# Antibody contacts on a Limosilactobacillus DUF4176 protein

The surface covered on this DUF4176 domain-containing protein from Limosilactobacillus combines a helix bearing aromatic and acidic side chains with neighbouring strands and loops. The binder is an antibody Fv. All structures and binding outcomes here come from computational prediction, not experiment.

Target sequence: MTKVNLLPMGSLVYLKGGDMKLMIIARGPVFEDDHGETVYADYLGVPHPGGFQPDEGAFFNQDAVDRLIFRGYEDEEEERYQEIYAEWEADLDIKKAKTPE

Starting Fv: VH: EVQLVESGGGLVQPGKSLKLSCEASGFIIIIYEMHWVRQAPGRGLESVAYILPMSKKQKYADAVKGRFTVSRDNAKNLLFLQMNILKSEDTAMYYCARLDFTRMYWGQGTMVTVSS VL: DIQMTQSPSSLPASLGDRVTINCQASQDIKKALNWYQQKPGKAPKLLIYYARYLQDGVPSRFSGSGSGRDSSFTISSLESEDIGSYYCQQNYKLPITFGPGTKLEIK

Structure prediction before any mutation:
């Protein structure tokens, strides 16, 4: 299924099944899952308002977002980023991480 | 502004050790893919080691496996390359680099010379 | 690992010439290819990323194209400051790998 445009950096969301507010701080992170396989996700988020703590960051995908609280800053640079990201994602040979919960 | 500044290079005898540091500013290193890349004098560029976001697992080029270790200090936002059992073929400019999605951001490099 | 080759290895050219450098990968890398300029004693400078996108602050006389295994880099009109070595680099699969370089010289 064609993915909807990514949320901008700094966006705040609640995830499905959770009560933790997350701020998006990275998009398209490539990482190793619990099985040692290289995968990617739509986002890396950190708890708001405390921010980054190594044990508290979460990788998640768009389909895990329950509610958008705040949409982050956008300008023409974001439009170019979205275009390149779409090409990059279409080219990937690694699997997308499964949505937690 | 993204900046990467390498340090710790120098002249060292074969078989000895050296520790390189890379100070990152303008970003948090643990959430990015970080690389060490080297270039021997008059030669091309080659990957030495890398570490993925949030990972404690490191990857190495075959030529340095078992001798080099990449690590991070999250509190100080530093990336390290511990180089043990240095050989003359390890002589190179060593660059710290960050991968940002499709682009690499590079430091200025620090020179390592392994010579008797 | 993905092997990268470049042609030519050395390229003498005159000011104002159109210059083309080619890069080949040992397997399909899609568009995941960057081009760098390197001056002696300096770190590589990113010019083109993801095959065709111009890095900010890079003059528009530089361009790139290609997909799959074959990519090319072009300087539309050579200027004296363009002397140096040029490298392609794939980041489709780890470890990242580089072409052997092309030395561009003004004759």
């Amino acid at each position: 299924m064609t993915k909807v445009n990514l949320l901008p950096m700094g966006s705040l969301v609640y995830l499905k099944g959770g009560d933790m507010k997350l701020m998006i701080i990275a998009r398209g992170p490539v990482f190793e899952d619990d099985h040692g396989e290289t995968v990617y996700a739509d986002y890396l988020g950190v708890p708001h308002p405390g921010g980054f703590q190594p044990d508290e960051g979460a990788f998640f995908n768009q389909d895990a977002v329950d509610r958008l609280i705040f949409r982050g800053y956008e300008d023409e640079e974001e439009e170019r980023y979205q275009e390149i990201y779409a090409e990059w994602e279409a080219d990937l040979d690694i699997k997308k991480a499964k949505t937690p919960e | 502004e993204v900046q990467l500044v390498e340090s710790g290079g120098g002249l060292v005898q074969p078989g000895k050790s050296l520790k390189l540091s890379c100070e990152a500013s303008g970003f948090i290193i643990i959430i990015y893919e970080m690389h060490w890349v080297r270039q021997a004098p008059g030669r091309g560029l080659e990957s030495v080691a890398y570490i993925l976001p949030m990972s404690k697992k490191q990857k190495y080029a075959d030529a340095v496996k078992g001798r080099f270790t990449v690590s991070r200090d999250n509190a100080k936002n530093l990336l390290f390359l511990q180089m043990n059992i240095l050989k003359s073929e390890d002589t190179a400019m060593y660059y710290c680099a960050r991968l940002d999605f499709t682009r690499m951001y590079w430091g200025q490099g620090t020179m390592v010379t392994v010579s008797s | 690992d993905i092997q990268m080759t470049q042609s030519p290895s050395s390229l003498p050219a005159s000011l104002g010439d159109r210059v083309t450098i080619n890069c080949q990968a040992s397997q399909d890398i899609k568009k995941a290819l960057n081009w760098y300029q390197q001056k002696p004693g300096k770190a590589p400078k990113l010019l083109i990323y993801y095959a065709r996108y111009l890095q900010d602050g890079v003059p528009s006389r530089f361009s790139g194209s290609g997909s799959g295994r074959d990519s090319s880099f072009t300087i539309s009109s050579l200027e004296s400051e363009d002397i140096g070595s040029y490298y392609c680099q794939q980041n489709y699969k780890l470890p990242i790998t580089f072409g052997p370089g092309t030395k561009l010289e003004i004759k």

Numbering is sequential along each chain. Binder residues carry HC (heavy chain) or LC (light chain); unprefixed residues belong to the target. Each design is compared with its parent, the best design so far.

## CDR-H3 and the light-chain loops

HC p.Phe101Tyr, in CDR-H3, makes a poorer predicted binder. The phenylalanine rests against helix residues Tyr81, Ile84, Tyr85 and Trp88. Tyrosine leaves Ile84 but keeps the others and adds a backbone hydrogen bond to Trp88, so the contacts do not clearly explain the decline.

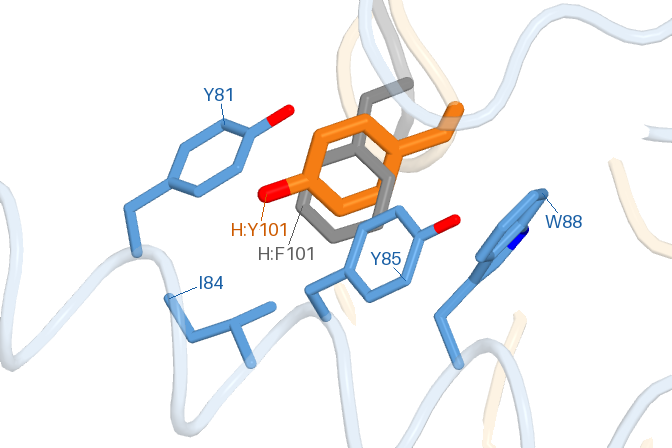
HC p.Phe101Tyr beside Tyr81, Ile84, Tyr85 and Trp88, with the old side chain gray, the new one orange and target residues blue. Throughout, dashed lines are the polar contacts of just the one model drawn; a bond that most other predictions lack is treated as absent in the text.

LC p.Leu54Tyr, in CDR-L2, is predicted to be tolerated, without gain. Both residues hydrogen-bond to Arg80 through their backbone, which probably makes the side chain unimportant.

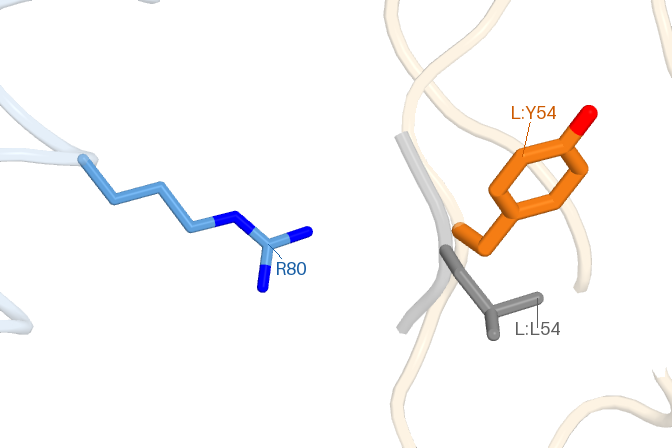
LC p.Leu54Tyr near Arg80.

With LC p.Leu54Phe + p.Tyr92Glu, the modelled interaction gets much weaker. The bond to Arg80 survives. In CDR-L3, however, LC Tyr92 hydrogen-bonds to the Asp91 backbone and lies against Asp93, whereas glutamate puts a negative charge beside Asp93. Salt bridges from LC Lys31 to Asp91 and LC Lys93 to Asp93 give way to other pairings. Repulsion is a plausible cause, though this design cannot separate the swaps.

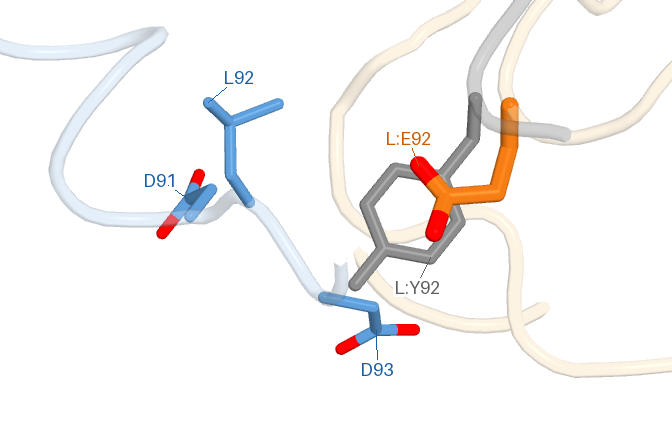
LC p.Tyr92Glu near Asp91, Leu92 and Asp93.

LC p.Tyr53Ile is predicted to diminish binding. Isoleucine preserves this CDR-L2 position's contact with Ile84 but cannot replace the hydrogen bond to Glu87, and LC Lys31 shifts its salt bridge from Asp91 to Glu87. Nonpolar contact alone seems insufficient here.

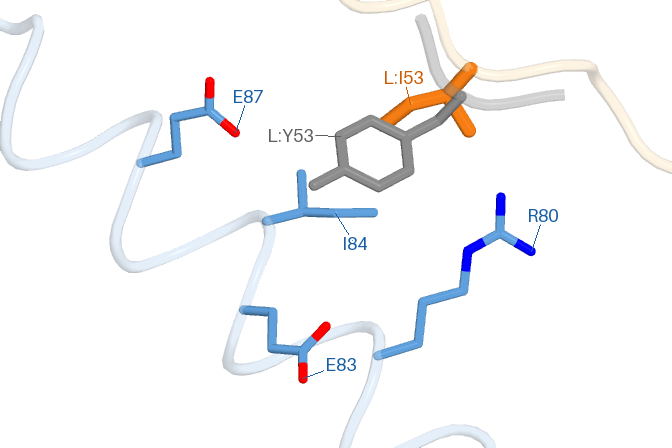
LC p.Tyr53Ile beside Arg80, Glu83, Ile84 and Glu87.

LC p.Asp56Gly leaves predicted binding about the same. It removes a CDR-L2 negative charge near Glu77 and makes no lasting contact in return, suggesting that this repulsion costs little.

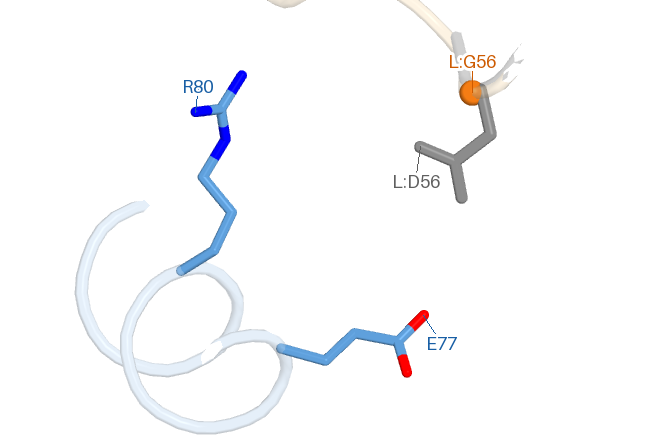
LC p.Asp56Gly near Glu77 and Arg80.

For LC p.Tyr92Thr, the predicted effect is negative. Threonine loses the bond to the Asp91 backbone and only grazes Asp93, while the lysine salt bridges again rearrange. It may be too short to cover this spot.

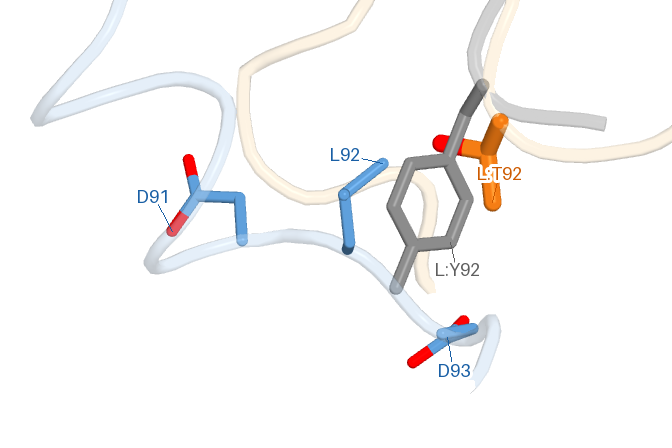
LC p.Tyr92Thr near Asp91, Leu92 and Asp93.

LC p.Leu33Val has a neutral predicted effect. Neither side chain at this CDR-L1 position engages the target consistently, and the starting design remains the parent.

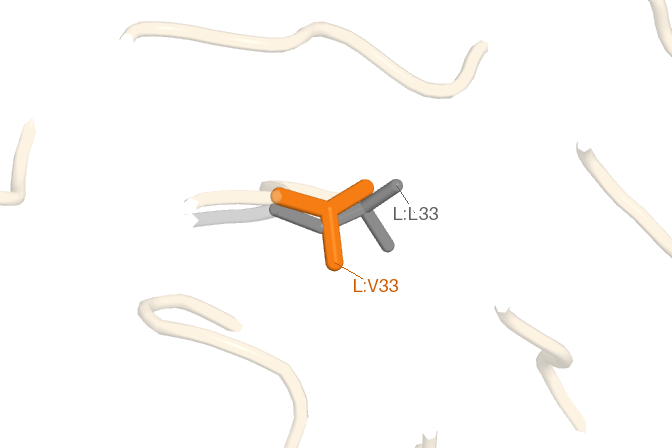
LC p.Leu33Val, with no target residue close enough to draw.

## CDR-H2, CDR-H3 and CDR-L3

HC p.Gln58Pro is predicted to boost binding and is carried forward. Neither residue makes a lasting target contact, so direct interactions do not explain the gain. Proline restricts backbone motion and might steady CDR-H2, whose HC Lys59 pairs with Glu32.

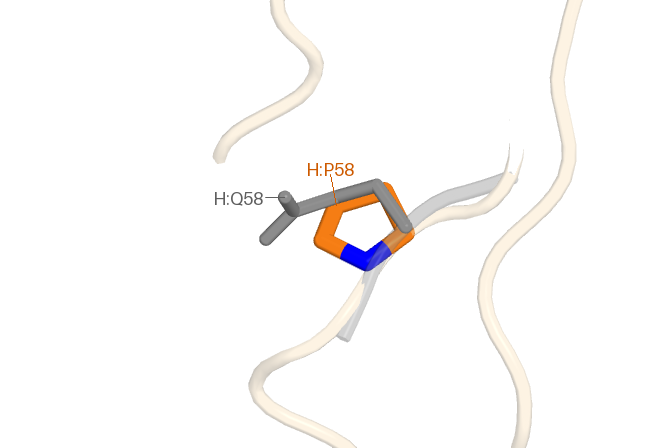
HC p.Gln58Pro, with no target residue close enough to draw.

HC p.Phe101Met + LC p.Lys93Ser is predicted to be tolerated, and the parent stays. Methionine gives up Ile84 but retains Tyr81, Tyr85 and Trp88, including the backbone bond to Trp88 that this parent also makes. Serine forfeits the salt bridge to Asp93. Unless the effects cancel, neither the ring nor that bridge seems essential.

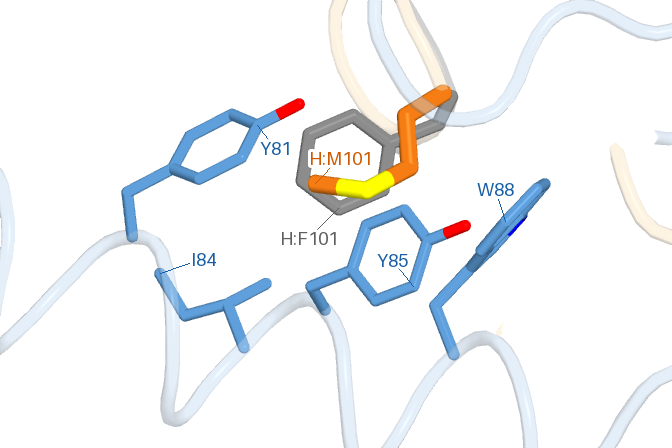
HC p.Phe101Met beside Tyr81, Ile84, Tyr85 and Trp88.

HC p.Leu99Lys + p.Phe101Gln gives a better predicted binder, which becomes the parent. Glutamine releases Tyr81 and Ile84, keeps Tyr85 and Trp88, and hydrogen-bonds to the strand backbone at Arg27 and Gly28. Its flexible arm and amide tip may suit a site where aromatic rings border available backbone groups. HC Ile28 loses touch with Phe52, and HC position 99 has no stable target contact before or after. Neither CDR-H3 swap can be credited alone.

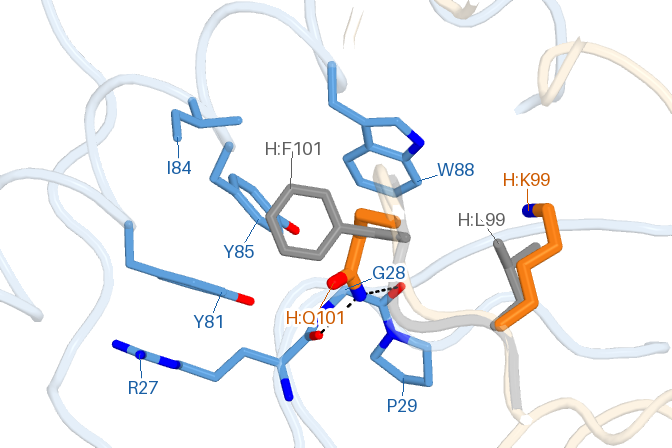
HC p.Leu99Lys + p.Phe101Gln near Arg27, Gly28, Tyr81, Ile84, Tyr85 and Trp88.

## The light chain around the acidic patch

LC p.Tyr50Val is predicted to be damaging. This CDR-L2 tyrosine lies across Glu87 and Trp88 and hydrogen-bonds to Asp91; valine reaches only Glu87. LC Lys31 and LC Tyr92 also lose their bonds to Asp91. The long ring and hydroxyl probably help hold this network together.

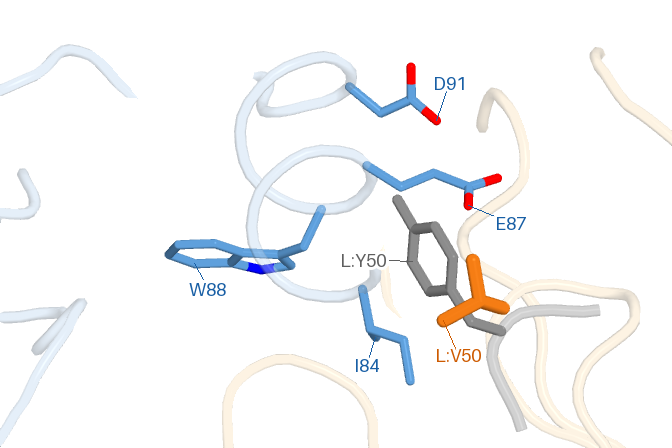
LC p.Tyr50Val beside Ile84, Glu87, Trp88 and Asp91.

After LC p.Tyr92Met, the modelled interaction is essentially unchanged. Methionine maintains contact with Asp93, and LC Lys30 takes over hydrogen bonding to the Asp91 backbone. A long, uncharged side chain apparently suffices, although the parent keeps tyrosine.

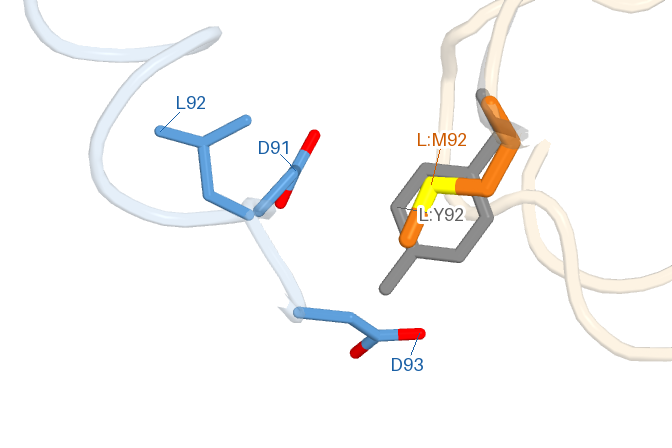
LC p.Tyr92Met near Asp91, Leu92 and Asp93.

LC p.Tyr92Glu on its own yields a far poorer predicted binder. Tyrosine's contacts are replaced by a carboxylate close to Asp93, and LC Lys31 again leaves Asp91 for Glu87. Since the similarly long methionine is tolerated, charge is the likely problem. This swap could also account for the earlier decline alongside LC p.Leu54Phe.

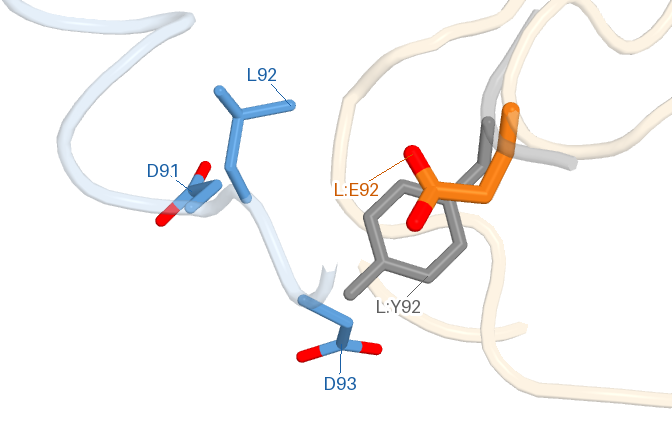
LC p.Tyr92Glu near Asp91, Leu92 and Asp93.

LC p.Leu94Arg is predicted to be advantageous and joins the parent. Leucine has no persistent target contact, and arginine merely brushes Val30 on a strand, which explains little. Extra positive charge in CDR-L3 may complement the acidic surface, but no new salt bridge appears.

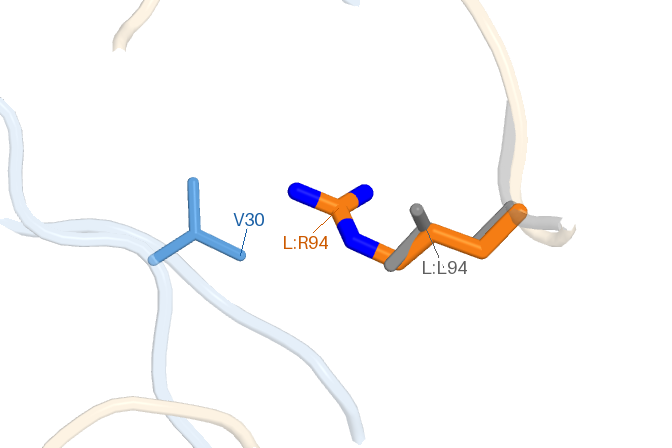
LC p.Leu94Arg near Val30.

LC p.Lys93His makes little predicted difference and is not retained. The salt bridge to Asp93 disappears, while LC Tyr92 gains contact with Asp91. Together with the serine result, this suggests that the bridge is dispensable.

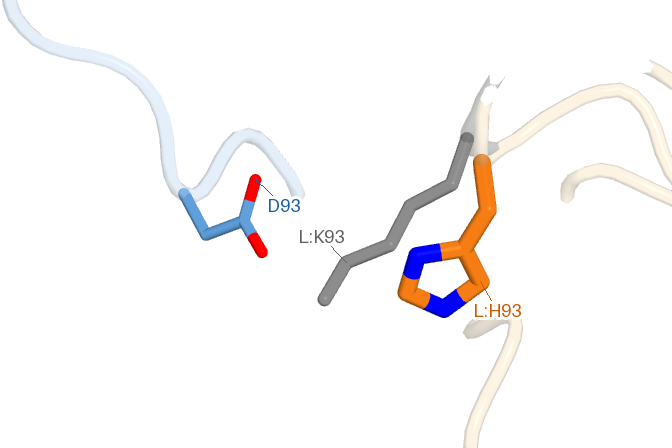
LC p.Lys93His near Asp93.

The modelled interaction gets weaker with LC p.Arg52His + p.Arg94Leu. In CDR-L2, histidine reduces a salt bridge with Glu87 to a hydrogen bond, and LC Lys31 moves from Asp91 to Glu87. Restoring leucine removes the light touch on Val30 and undoes the previous gain, so the cost of histidine itself is uncertain.

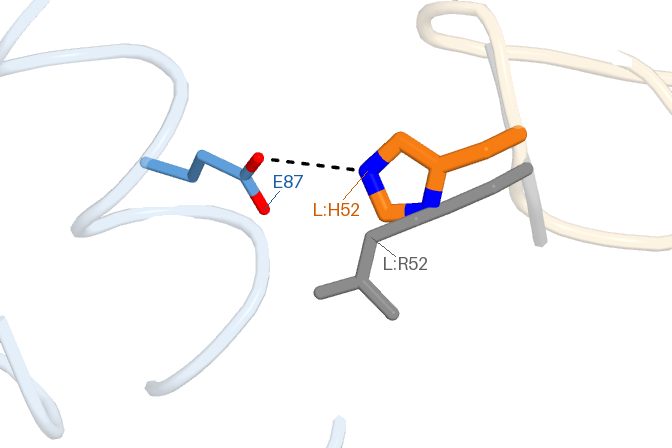
LC p.Arg52His near Glu87.

LC p.Tyr50Asp + p.Tyr92Phe is predicted to diminish binding sharply. Aspartate abandons tyrosine's contacts with Trp88 and Asp91 and places a like charge near Glu87. Phenylalanine still meets Asp93 but lacks the bond to the Asp91 backbone, and LC Lys31 loses its bridge to Asp91. Given the valine and methionine results, aspartate is the likelier cause, though neither swap is tested alone.

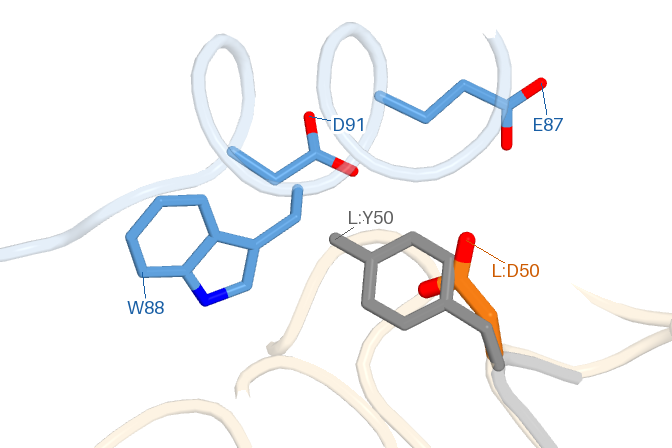
LC p.Tyr50Asp beside Glu87, Trp88 and Asp91.

## What the target wants

The best design combines HC p.Gln58Pro + p.Leu99Lys + p.Phe101Gln with LC p.Leu94Arg. It is a far better predicted binder than the start, with a confidently modelled interface.

Final Fv: VH: EVQLVESGGGLVQPGKSLKLSCEASGFIIIIYEMHWVRQAPGRGLESVAYILPMSKKPKYADAVKGRFTVSRDNAKNLLFLQMNILKSEDTAMYYCARKDQTRMYWGQGTMVTVSS VL: DIQMTQSPSSLPASLGDRVTINCQASQDIKKALNWYQQKPGKAPKLLIYYARYLQDGVPSRFSGSGSGRDSSFTISSLESEDIGSYYCQQNYKRPITFGPGTKLEIK

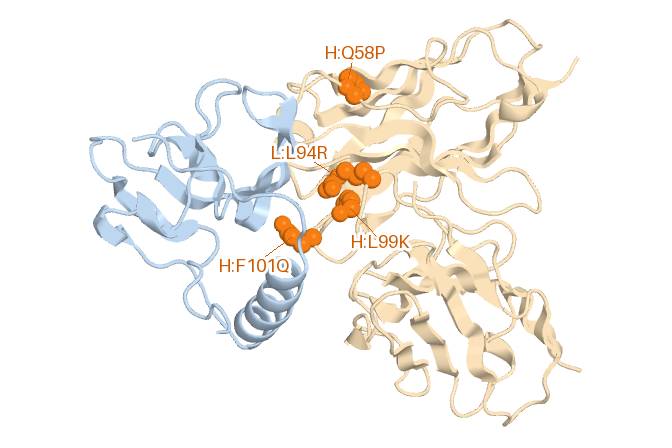
The final complex, with the target pale blue, the binder pale orange and side chains that differ from the start as orange spheres.

On the heavy chain, the predictions favor Gln101 together with Lys99, with the glutamine linking Trp88 to the backbone of Arg27 and Gly28. HC Pro58 and LC Arg94 are also favored despite little or no direct contact. The hydrophobic HC Ile30, Ile31, Leu52, Pro53 and Met54 cover Ile25, Val30, Phe31, Leu44, Phe52 and Phe59, and HC Lys59 pairs with Glu32, but these positions are untested.

Along the helix from Ile84 to Asp91, the predictions favor tyrosines at LC 50 and 53, which combine surface contact with hydrogen bonds to acidic residues. LC 92 suits a large, uncharged side chain such as tyrosine or methionine. Positive residues face Glu87 and Asp91 from LC 52 and 31, and every design that loses the bridge from LC Lys31 to Asp91 is a poorer predicted binder, although that may be a symptom rather than a cause. LC 33, 54, 56 and 93 appear more forgiving.

The models argue against tyrosine at HC 101, smaller branched replacements for the tyrosines at LC 50, 53 and 92, and above all new negative charge facing Glu87, Asp91 and Asp93.